# Mutations in a nanobody modelled against a Sphingomonadaceae TRAM domain protein

## The starting design

The starting design is a 126-residue nanobody that sits on its target, a TRAM domain-containing protein from Sphingomonadaceae, mainly through CDR3. All structures and outcomes described here are model predictions, not laboratory measurements.

Target sequence: MDERLKTLQAQIIADQLAFNQATVGKRTRVLIEKPGRKPGQLVGKSPWLQSVHVYADGARIGDMIDVDIVSAGPNSLAGELTTRKEAA

Starting nanobody: QVQLQESGGGLVQAGGSLRLSCAASERISDRYTMGWFRQGPGKEREFAAAIRWSGGRTYYADSVKGRFTISRDNDKNTVYLQMNSLKPDDTAVYYCAAGQILAAIYATDEDFYAYWGQGTQVTVSS

Structure prediction before any mutation:
């Protein structure tokens, strides 16, 4: 029983990581929910409920912002604010 | 899926040098950053050095800058940490880590490293 639980948990973690990694390089909308651990950092959710960390001085809790995903860990994504229109 | 194996740790006198190696089980993608973190006795794990696999850009904690050099060998899927001028305060378990980290500001944050080695002990005696 314990070995089967560990195997299932490992598969779930691997699947979540793969999903997060597949998001790197994409742009997504992020609903800002709370401050992050570092100064100027905010944390929000993608439409797929992934946690997204971003430095977004000037954004507020409740804002929906566009974020380019540039890093992925097992439990979260990290992003950058998109540049203005001429970068799109 | 990536497995990391550190080697090269050991006991060394203060002022001495060690070279750590970390071999990856698979080819490392251009989207990856490889890092070294360390945990001293009674301390939290802290960032030491990282190298972007593509382009080879390096980053160092202030505490090791000038003494440690991170490098990579693409053909061997291996990252190295050359540690010179070692001090007793460098005593720690050193962990190799890998993560998809495309922006430098996140390279010092262990939360974005998905794969970790078992660690190798470095002990610096006075």
């Amino acid at each position: 029983m314990d070995e089967r639980l560990k195997t299932l948990q490992a598969q779930i973690i691997a699947d979540q990581l793969a999903f997060n990694q597949a998001t790197v390089g994409k742009r997504t909308r992020v609903l800002i929910e709370k401050p992050g651990r570092k100064p100027g950092q905010l944390v929000g959710k993608s439409p797929w409920l992934q946690s997204v960390h971003v430095y977004a001085d000037g954004a507020r809790i409740g804002d929906m912002i566009d974020v380019d995903i540039v890093s992925a860990g097992p439990n979260s994504l990290a992003g950058e604010l998109t540049t203005r229109k001429e970068a799109a | 899926q990536v497995q990391l194996q550190e080697s090269g740790g050991g006991l060394v006198q203060a002022g001495g040098s060690l070279r750590l190696s970390c071999a990856a089980s698979e080819r490392i993608s251009d989207r990856y950053t490889m890092g070294w973190f360390r945990q001293g006795p009674g301390k939290e794990r802290e960032f030491a050095a990282a190298i972007r696999w593509s382009g080879g850009r390096t980053y160092y904690a202030d505490s090791v800058k000038g003494r440690f050099t991170i490098s990579r060998d693409n053909d061997k899927n291996t990252v190295y940490l050359q540690m010179n001028s070692l001090k007793p305060d460098d005593t720690a378990v050193y962990y190799c880590a890998a993560g998809q980290i495309l922006a430098a500001i996140y390279a010092t944050d262990e939360d974005f490293y998905a794969y970790w080695g078992q660690g190798t002990q470095v002990t610096v005696s006075s």

Numbering runs sequentially along each chain, without an antibody scheme. The binder's CDR3 lies along the target strand running from Val70 to Ala72, with Gln100 and Leu102 making backbone hydrogen bonds to it. Binder Tyr106 and Phe112 cover the adjacent sheet, while Ala114 and Tyr115 rest on the target's helical Leu17. From CDR1, Arg31 and Tyr32 reach target Val24 and Gln21.

Each mutant is built on, and compared with, the incumbent, the best design so far. All mutations are in the binder.

## R31K, Y32N and F112N

This mutant underperforms the starting design in silico and cannot be placed reliably on the target. Arg31 and Tyr32 hydrogen-bond to the target's Val24 backbone and Gln21, while Phe112 covers target His53, Ala72, Ser76, Leu77 and Ala78. Small, polar asparagine probably suits that patch poorly, although the individual effects are unresolved.

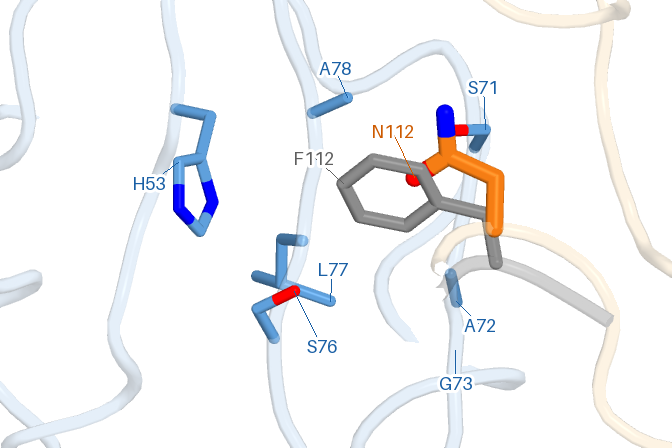
F112N near target His53, Leu77 and Ala78, with the old side chain gray, the new one orange and target residues blue. Here and below, any dashes link polar atoms that lie close in one sampled model; the text goes by what most predictions agree on, which may be fewer bonds.

## Y113L and Y115H

Together these mutations are predicted to weaken binding, and the binding mode becomes uncertain. Tyr113 only grazes target Pro74, whereas Tyr115 lies against target Leu17, which a smaller, more polar histidine may cover less well.

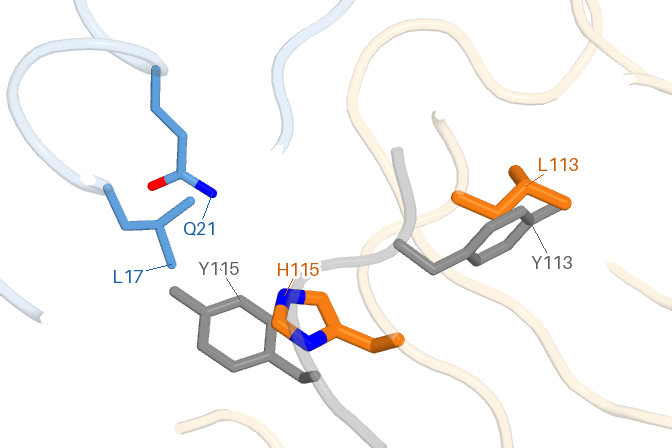
Y115H and Y113L with target Leu17 and Gln21.

## R31Y and Y115Q

The modelled interface deteriorates with this pair, leaving no dependable structure. Tyrosine may not reproduce the hydrogen bond from Arg31 to the target's Val24 backbone, and glutamine offers target Leu17 no ring.

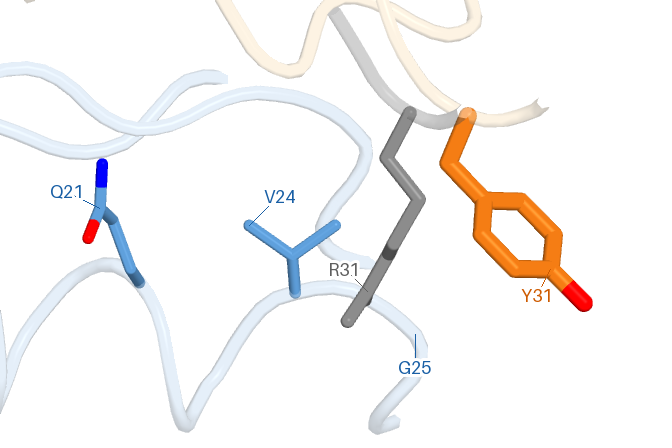
R31Y beside target Gln21, Val24 and Gly25.

## Y32M, Y106H and Y115F

This combination is expected to reduce affinity, and its placement is unresolved. Every mutation removes a tyrosine hydroxyl. Tyr32 hydrogen-bonds to target Gln21 and Tyr106 to the target's Gly79 backbone, so lost polar anchors are a plausible cause.

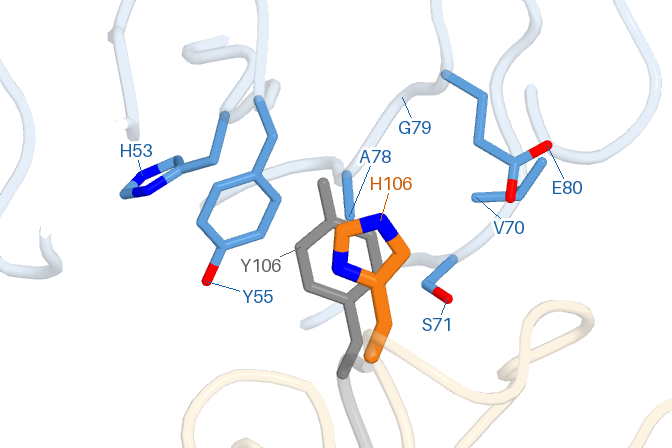
Y106H among target Tyr55, Val70, Ala78 and Gly79.

## D111N, Y113L and A114E

These mutations are predicted to diminish binding sharply, with no trustworthy complex emerging. Asparagine lacks the charge behind the salt bridge from Asp111 to target Arg37, and glutamate puts a charge where Ala114 meets hydrophobic target Leu17. Either could contribute.

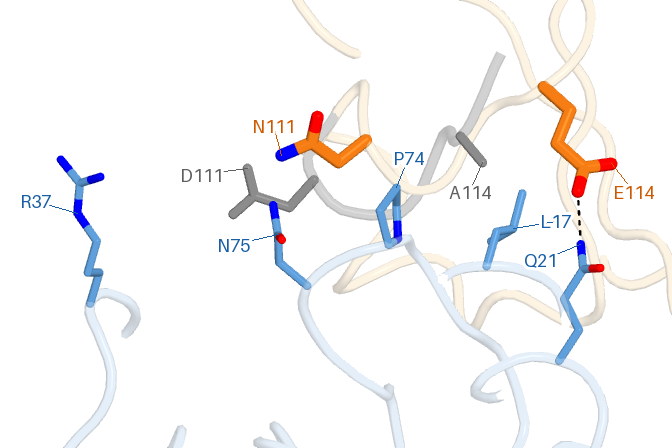
D111N and A114E with target Leu17, Arg37 and Pro74.

## Y32F, Q100R and A114I

The mutant underperforms by a wide margin in silico and has no well-defined orientation. Phenylalanine cannot keep the Tyr32 hydrogen bond to target Gln21. Arginine and isoleucine may also crowd the target helix, where Gln100 touches Gln21 and Ala114 touches Leu17.

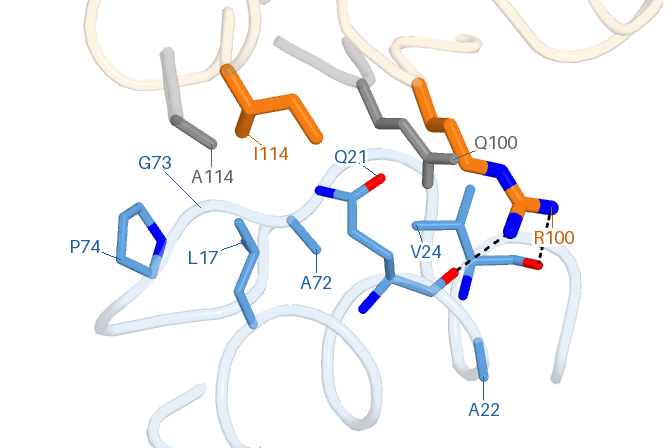
Q100R and A114I near target Leu17, Gln21 and Ala72.

## S54G and Q100T

The modelled interface improves, and this mutant becomes the incumbent. Thr100 keeps the backbone hydrogen bond to target Ala72 but leans on target Val24 instead of Gln21, a nonpolar contact that plausibly suits its methyl group. Binder Tyr106 also gains contact with target Ser71. CDR2 position 54 makes no lasting contact either way, though its contribution cannot be excluded.

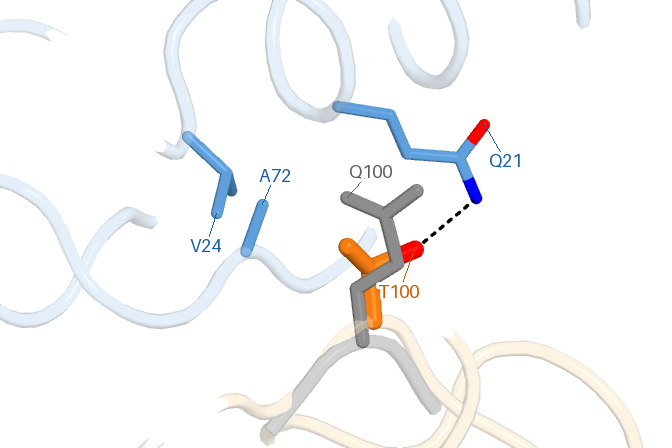
Q100T with target Gln21, Val24 and Ala72.

## T100V

This mutation is expected to enhance affinity and is carried forward. Valine swaps threonine's hydroxyl for a methyl and now touches both target Gln21 and Val24, with the Ala72 backbone bond intact. Because the shape hardly changes, the gain suggests a preference for nonpolar surface here.

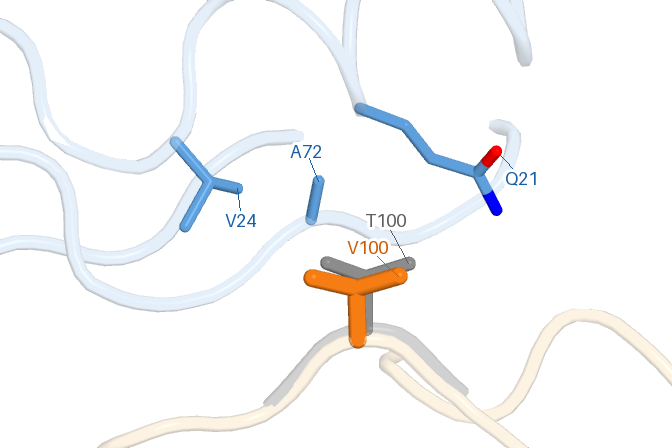
T100V with target Gln21, Val24 and Ala72.

## R31S

Serine here is predicted to weaken binding. In the incumbent, Arg31 hydrogen-bonds to the target backbone at Gln21 and Val24. Ser31 holds no persistent contact, presumably because it is too short.

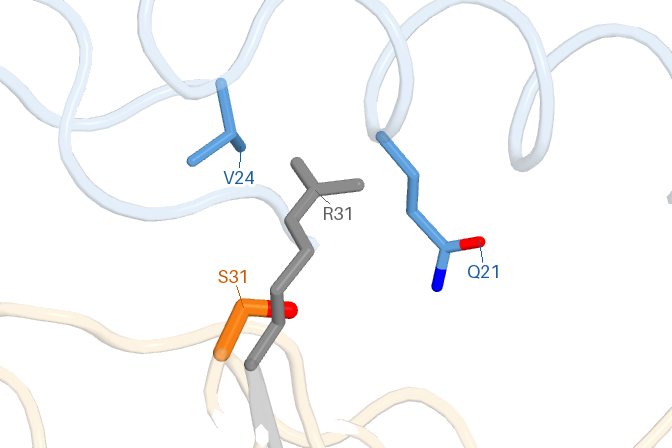
R31S beside target Gln21 and Val24.

## G55D, T108D and D111E

This mutant outperforms the incumbent in silico and replaces it. Asp111 by now only brushes target Gly73 and Pro74, whereas the longer Glu111 hydrogen-bonds to target His53 and Ser76. Previously unengaged, position 108 takes over the salt bridge to target Lys38 from binder Asp109. Binder position 55 remains without a stable contact. The added hydrogen bonds are a likely, but not isolated, source of the gain.

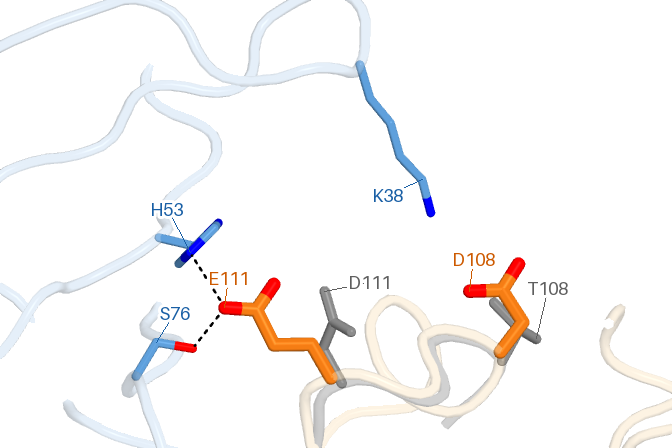
D111E and T108D with target Lys38, His53 and Ser76.

## A114L

On its own, this mutation is expected to reduce affinity greatly, and the model no longer settles on a complex. Ala114 fits against target Leu17 and Pro74, apparently with little room to spare. Crowding would also fit the earlier glutamate and isoleucine mutants.

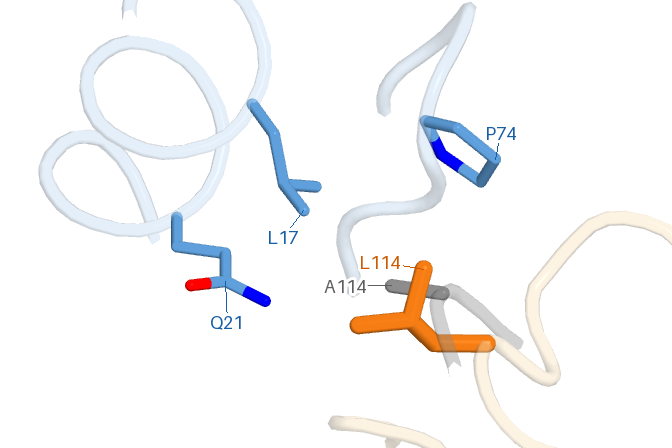
A114L with target Leu17, Gln21 and Pro74.

## R31V, I101L and Y106Q

The modelled interface deteriorates severely, and no reliable arrangement remains. Valine cannot replace the hydrogen bond from Arg31 to the target's Gln21 backbone, and leucine reshapes the side chain resting on target Ser71. Glutamine removes Tyr106, which covers target Tyr55, Val70 and Ala78 and bonds to the His53 and Gly79 backbone.

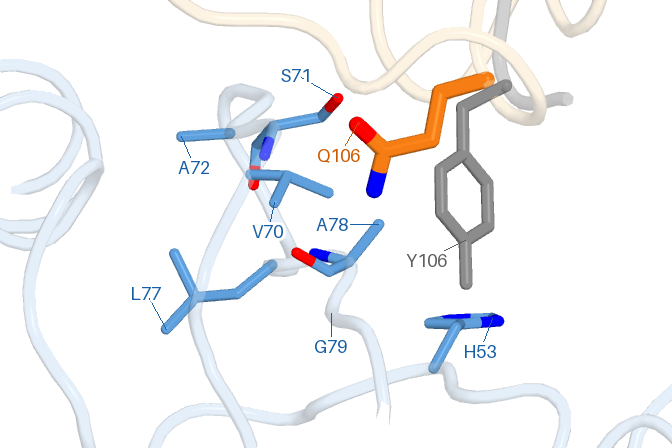
Y106Q, with the mutant overlaid on the earlier design's pose, near target His53, Val70, Ala78 and Gly79.

## I101F, Y106G and F112L

This mutant is predicted to weaken binding substantially, and the nanobody shifts on the target. Gly106 scarcely reaches the sheet, Leu112 loses target His53, and Phe101 moves from target Ser71 to Gln21. Binder Val100 gives up its backbone bond to target Ala72. New contacts, including binder Ile105 against target Glu80, evidently do not compensate.

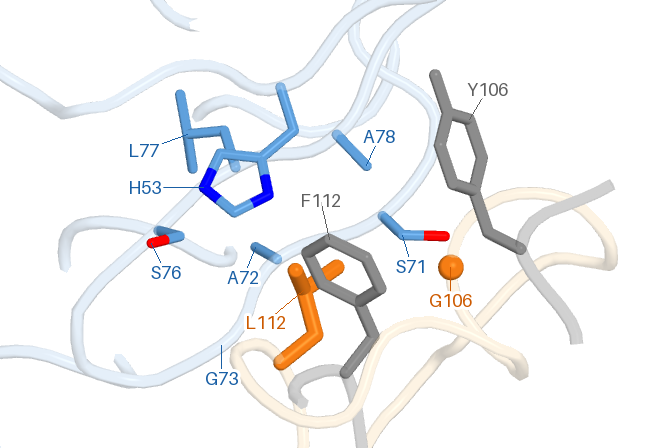
F112L and Y106G with target His53, Ser71, Leu77 and Ala78.

## Y106H

Alone, Y106H is predicted to diminish binding markedly. Histidine retains only target Ala78, losing the packing on Tyr55 and Val70 and the bonds to the His53 and Gly79 backbone. Binder Asp109 regains its salt bridge to target Lys38, to little avail. The site appears to need both tyrosine's ring and its far-reaching hydroxyl.

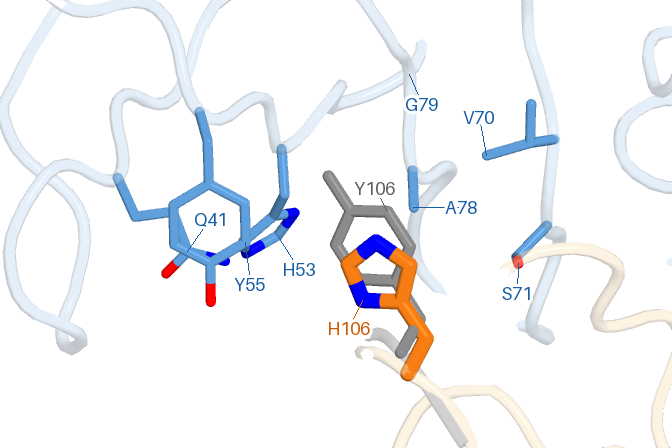
Y106H among target His53, Tyr55, Val70, Ala78 and Gly79.

## V100K, D108T and F112W

The mutant strongly underperforms in silico, yet the contacts do not clearly explain why. Lys100 and Trp112 preserve their predecessors' contacts and add others. Thr108 loses target Lys38, but binder Asp109 picks it up, while Arg31 loses its bond to the target's Gln21 backbone. A charge beside target Val24 or an oversized ring may be costly.

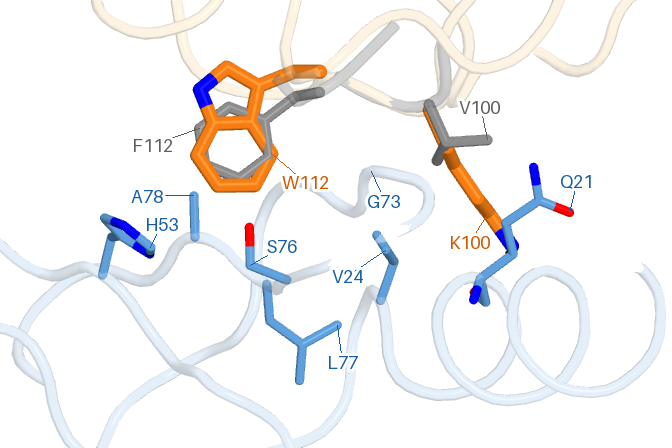
F112W and V100K with target Gln21, Val24, His53 and Ala78.

## L102V, A103K and F112L

These mutations are expected to reduce affinity. The shorter Val102 keeps target Val70 but loses Val24 and the bond to Ser71. Leu112 retains only target Ala78, and binder Glu111 lets go of target Ser76. Lys103 forms a salt bridge with target Glu80, which seemingly cannot offset the lost packing.

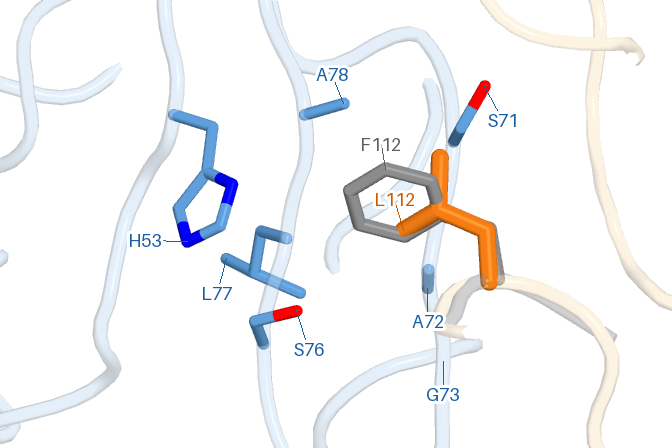
F112L with target His53, Ser76, Leu77 and Ala78.

## R57S, V100I and D109Q

This combination is predicted to strengthen binding and becomes the incumbent. Gln109, replacing an unengaged aspartate, lies along target Lys38 and hydrogen-bonds to target Gln41 and Tyr55. Ile100 keeps valine's contacts with more nonpolar bulk, and CDR2 position 57 has no consistent partner. These changes apparently outweigh the loss of binder contacts from Asp108 to target Lys38, Glu111 to Ser76 and Phe112 to Ala72, though no single mutation can be credited.

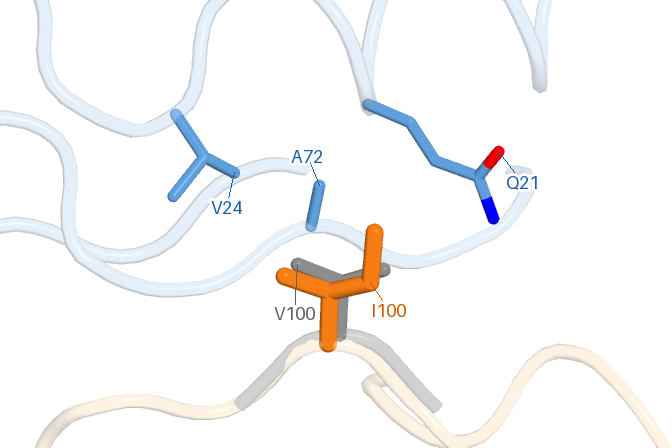
V100I with target Gln21, Val24 and Ala72.

## Y32N and L102I

The modelled interface deteriorates with this pair. Tyr32 by now only skims target Gln21, so position 102 is the likelier cause. Leu102 contacts target Val24 and Val70 and pairs with the Val70 backbone, whereas Ile102 hardly touches the strand. The loop appears to slip, as binder Ile101 takes over target Val24 and Ala72 from Ile100.

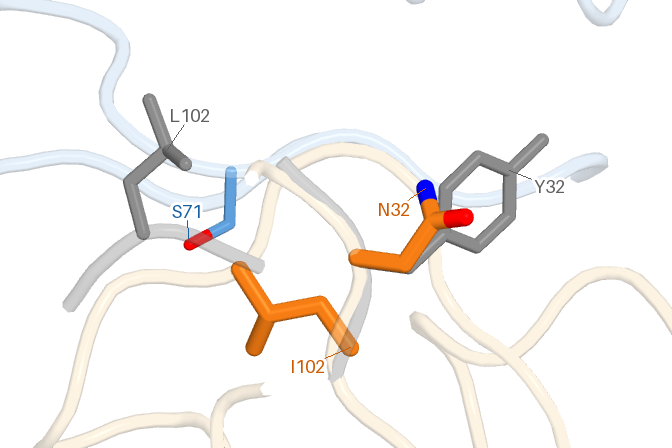
L102I and Y32N near target Ser71, with the old binder overlaid on the new pose.

## L102R and Y106L

A large drop in affinity is predicted for this mutant. Arg102 preserves leucine's contacts, but Leu106 keeps only target Ala78 and loses tyrosine's hydrogen bonds. Binder Ile101 and Ala103 also leave target Ser71 and Val70. The resemblance to Y106H points to position 106, although arginine may contribute.

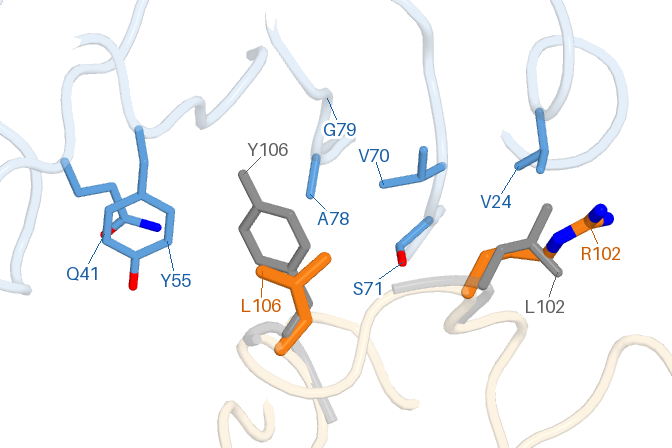
Y106L and L102R with target Val24, Tyr55, Val70 and Ala78.

## The final design

The best design carries S54G, G55D, R57S, Q100I, T108D, D109Q and D111E. It far outperforms the starting design in silico, and its interface is predicted with confidence.

Final nanobody: QVQLQESGGGLVQAGGSLRLSCAASERISDRYTMGWFRQGPGKEREFAAAIRWGDGSTYYADSVKGRFTISRDNDKNTVYLQMNSLKPDDTAVYYCAAGIILAAIYADQEEFYAYWGQGTQVTVSS

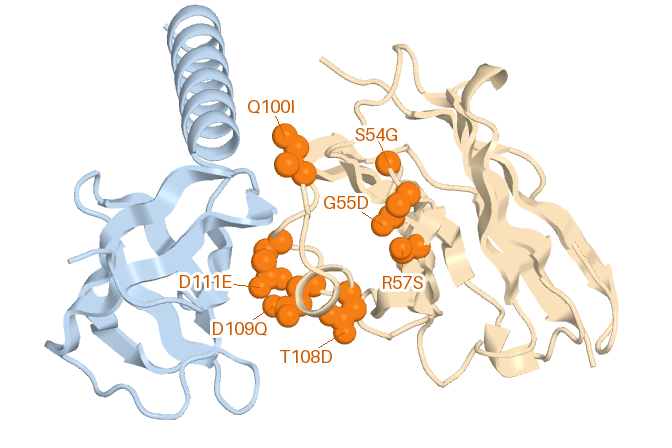
The final complex, with the target pale blue, the binder pale orange and side chains that differ from the start as orange spheres.

## What this target wants from a binder

The predictions favor a CDR3 that pairs with the target backbone at Val70 and Ala72. Binder position 100 prefers a branched, nonpolar side chain against target Gln21 and Val24, with Leu102 covering target Val24 and Val70. Binder Ile101, Ala103 and Ile105 add packing along the sheet.

Tyrosine at 106 is the clearest anchor, combining ring packing with hydrogen bonds to the target's His53 and Gly79 backbone. Position 114 should stay small against target Leu17 and Pro74. Evidence from combined mutations also supports Phe112 over target His53 and Ala78, Tyr115 on target Leu17, and a neutral, polar Gln109 reaching target Gln41 and Tyr55.

The predictions argue against replacing Tyr106, enlarging Ala114 or trading packing for a salt bridge. They also disfavor shortening Arg31, although it is not among the final design's main contacts. Long, positively charged side chains at 100 or 102 appear only in poorer mutants, always alongside other mutations.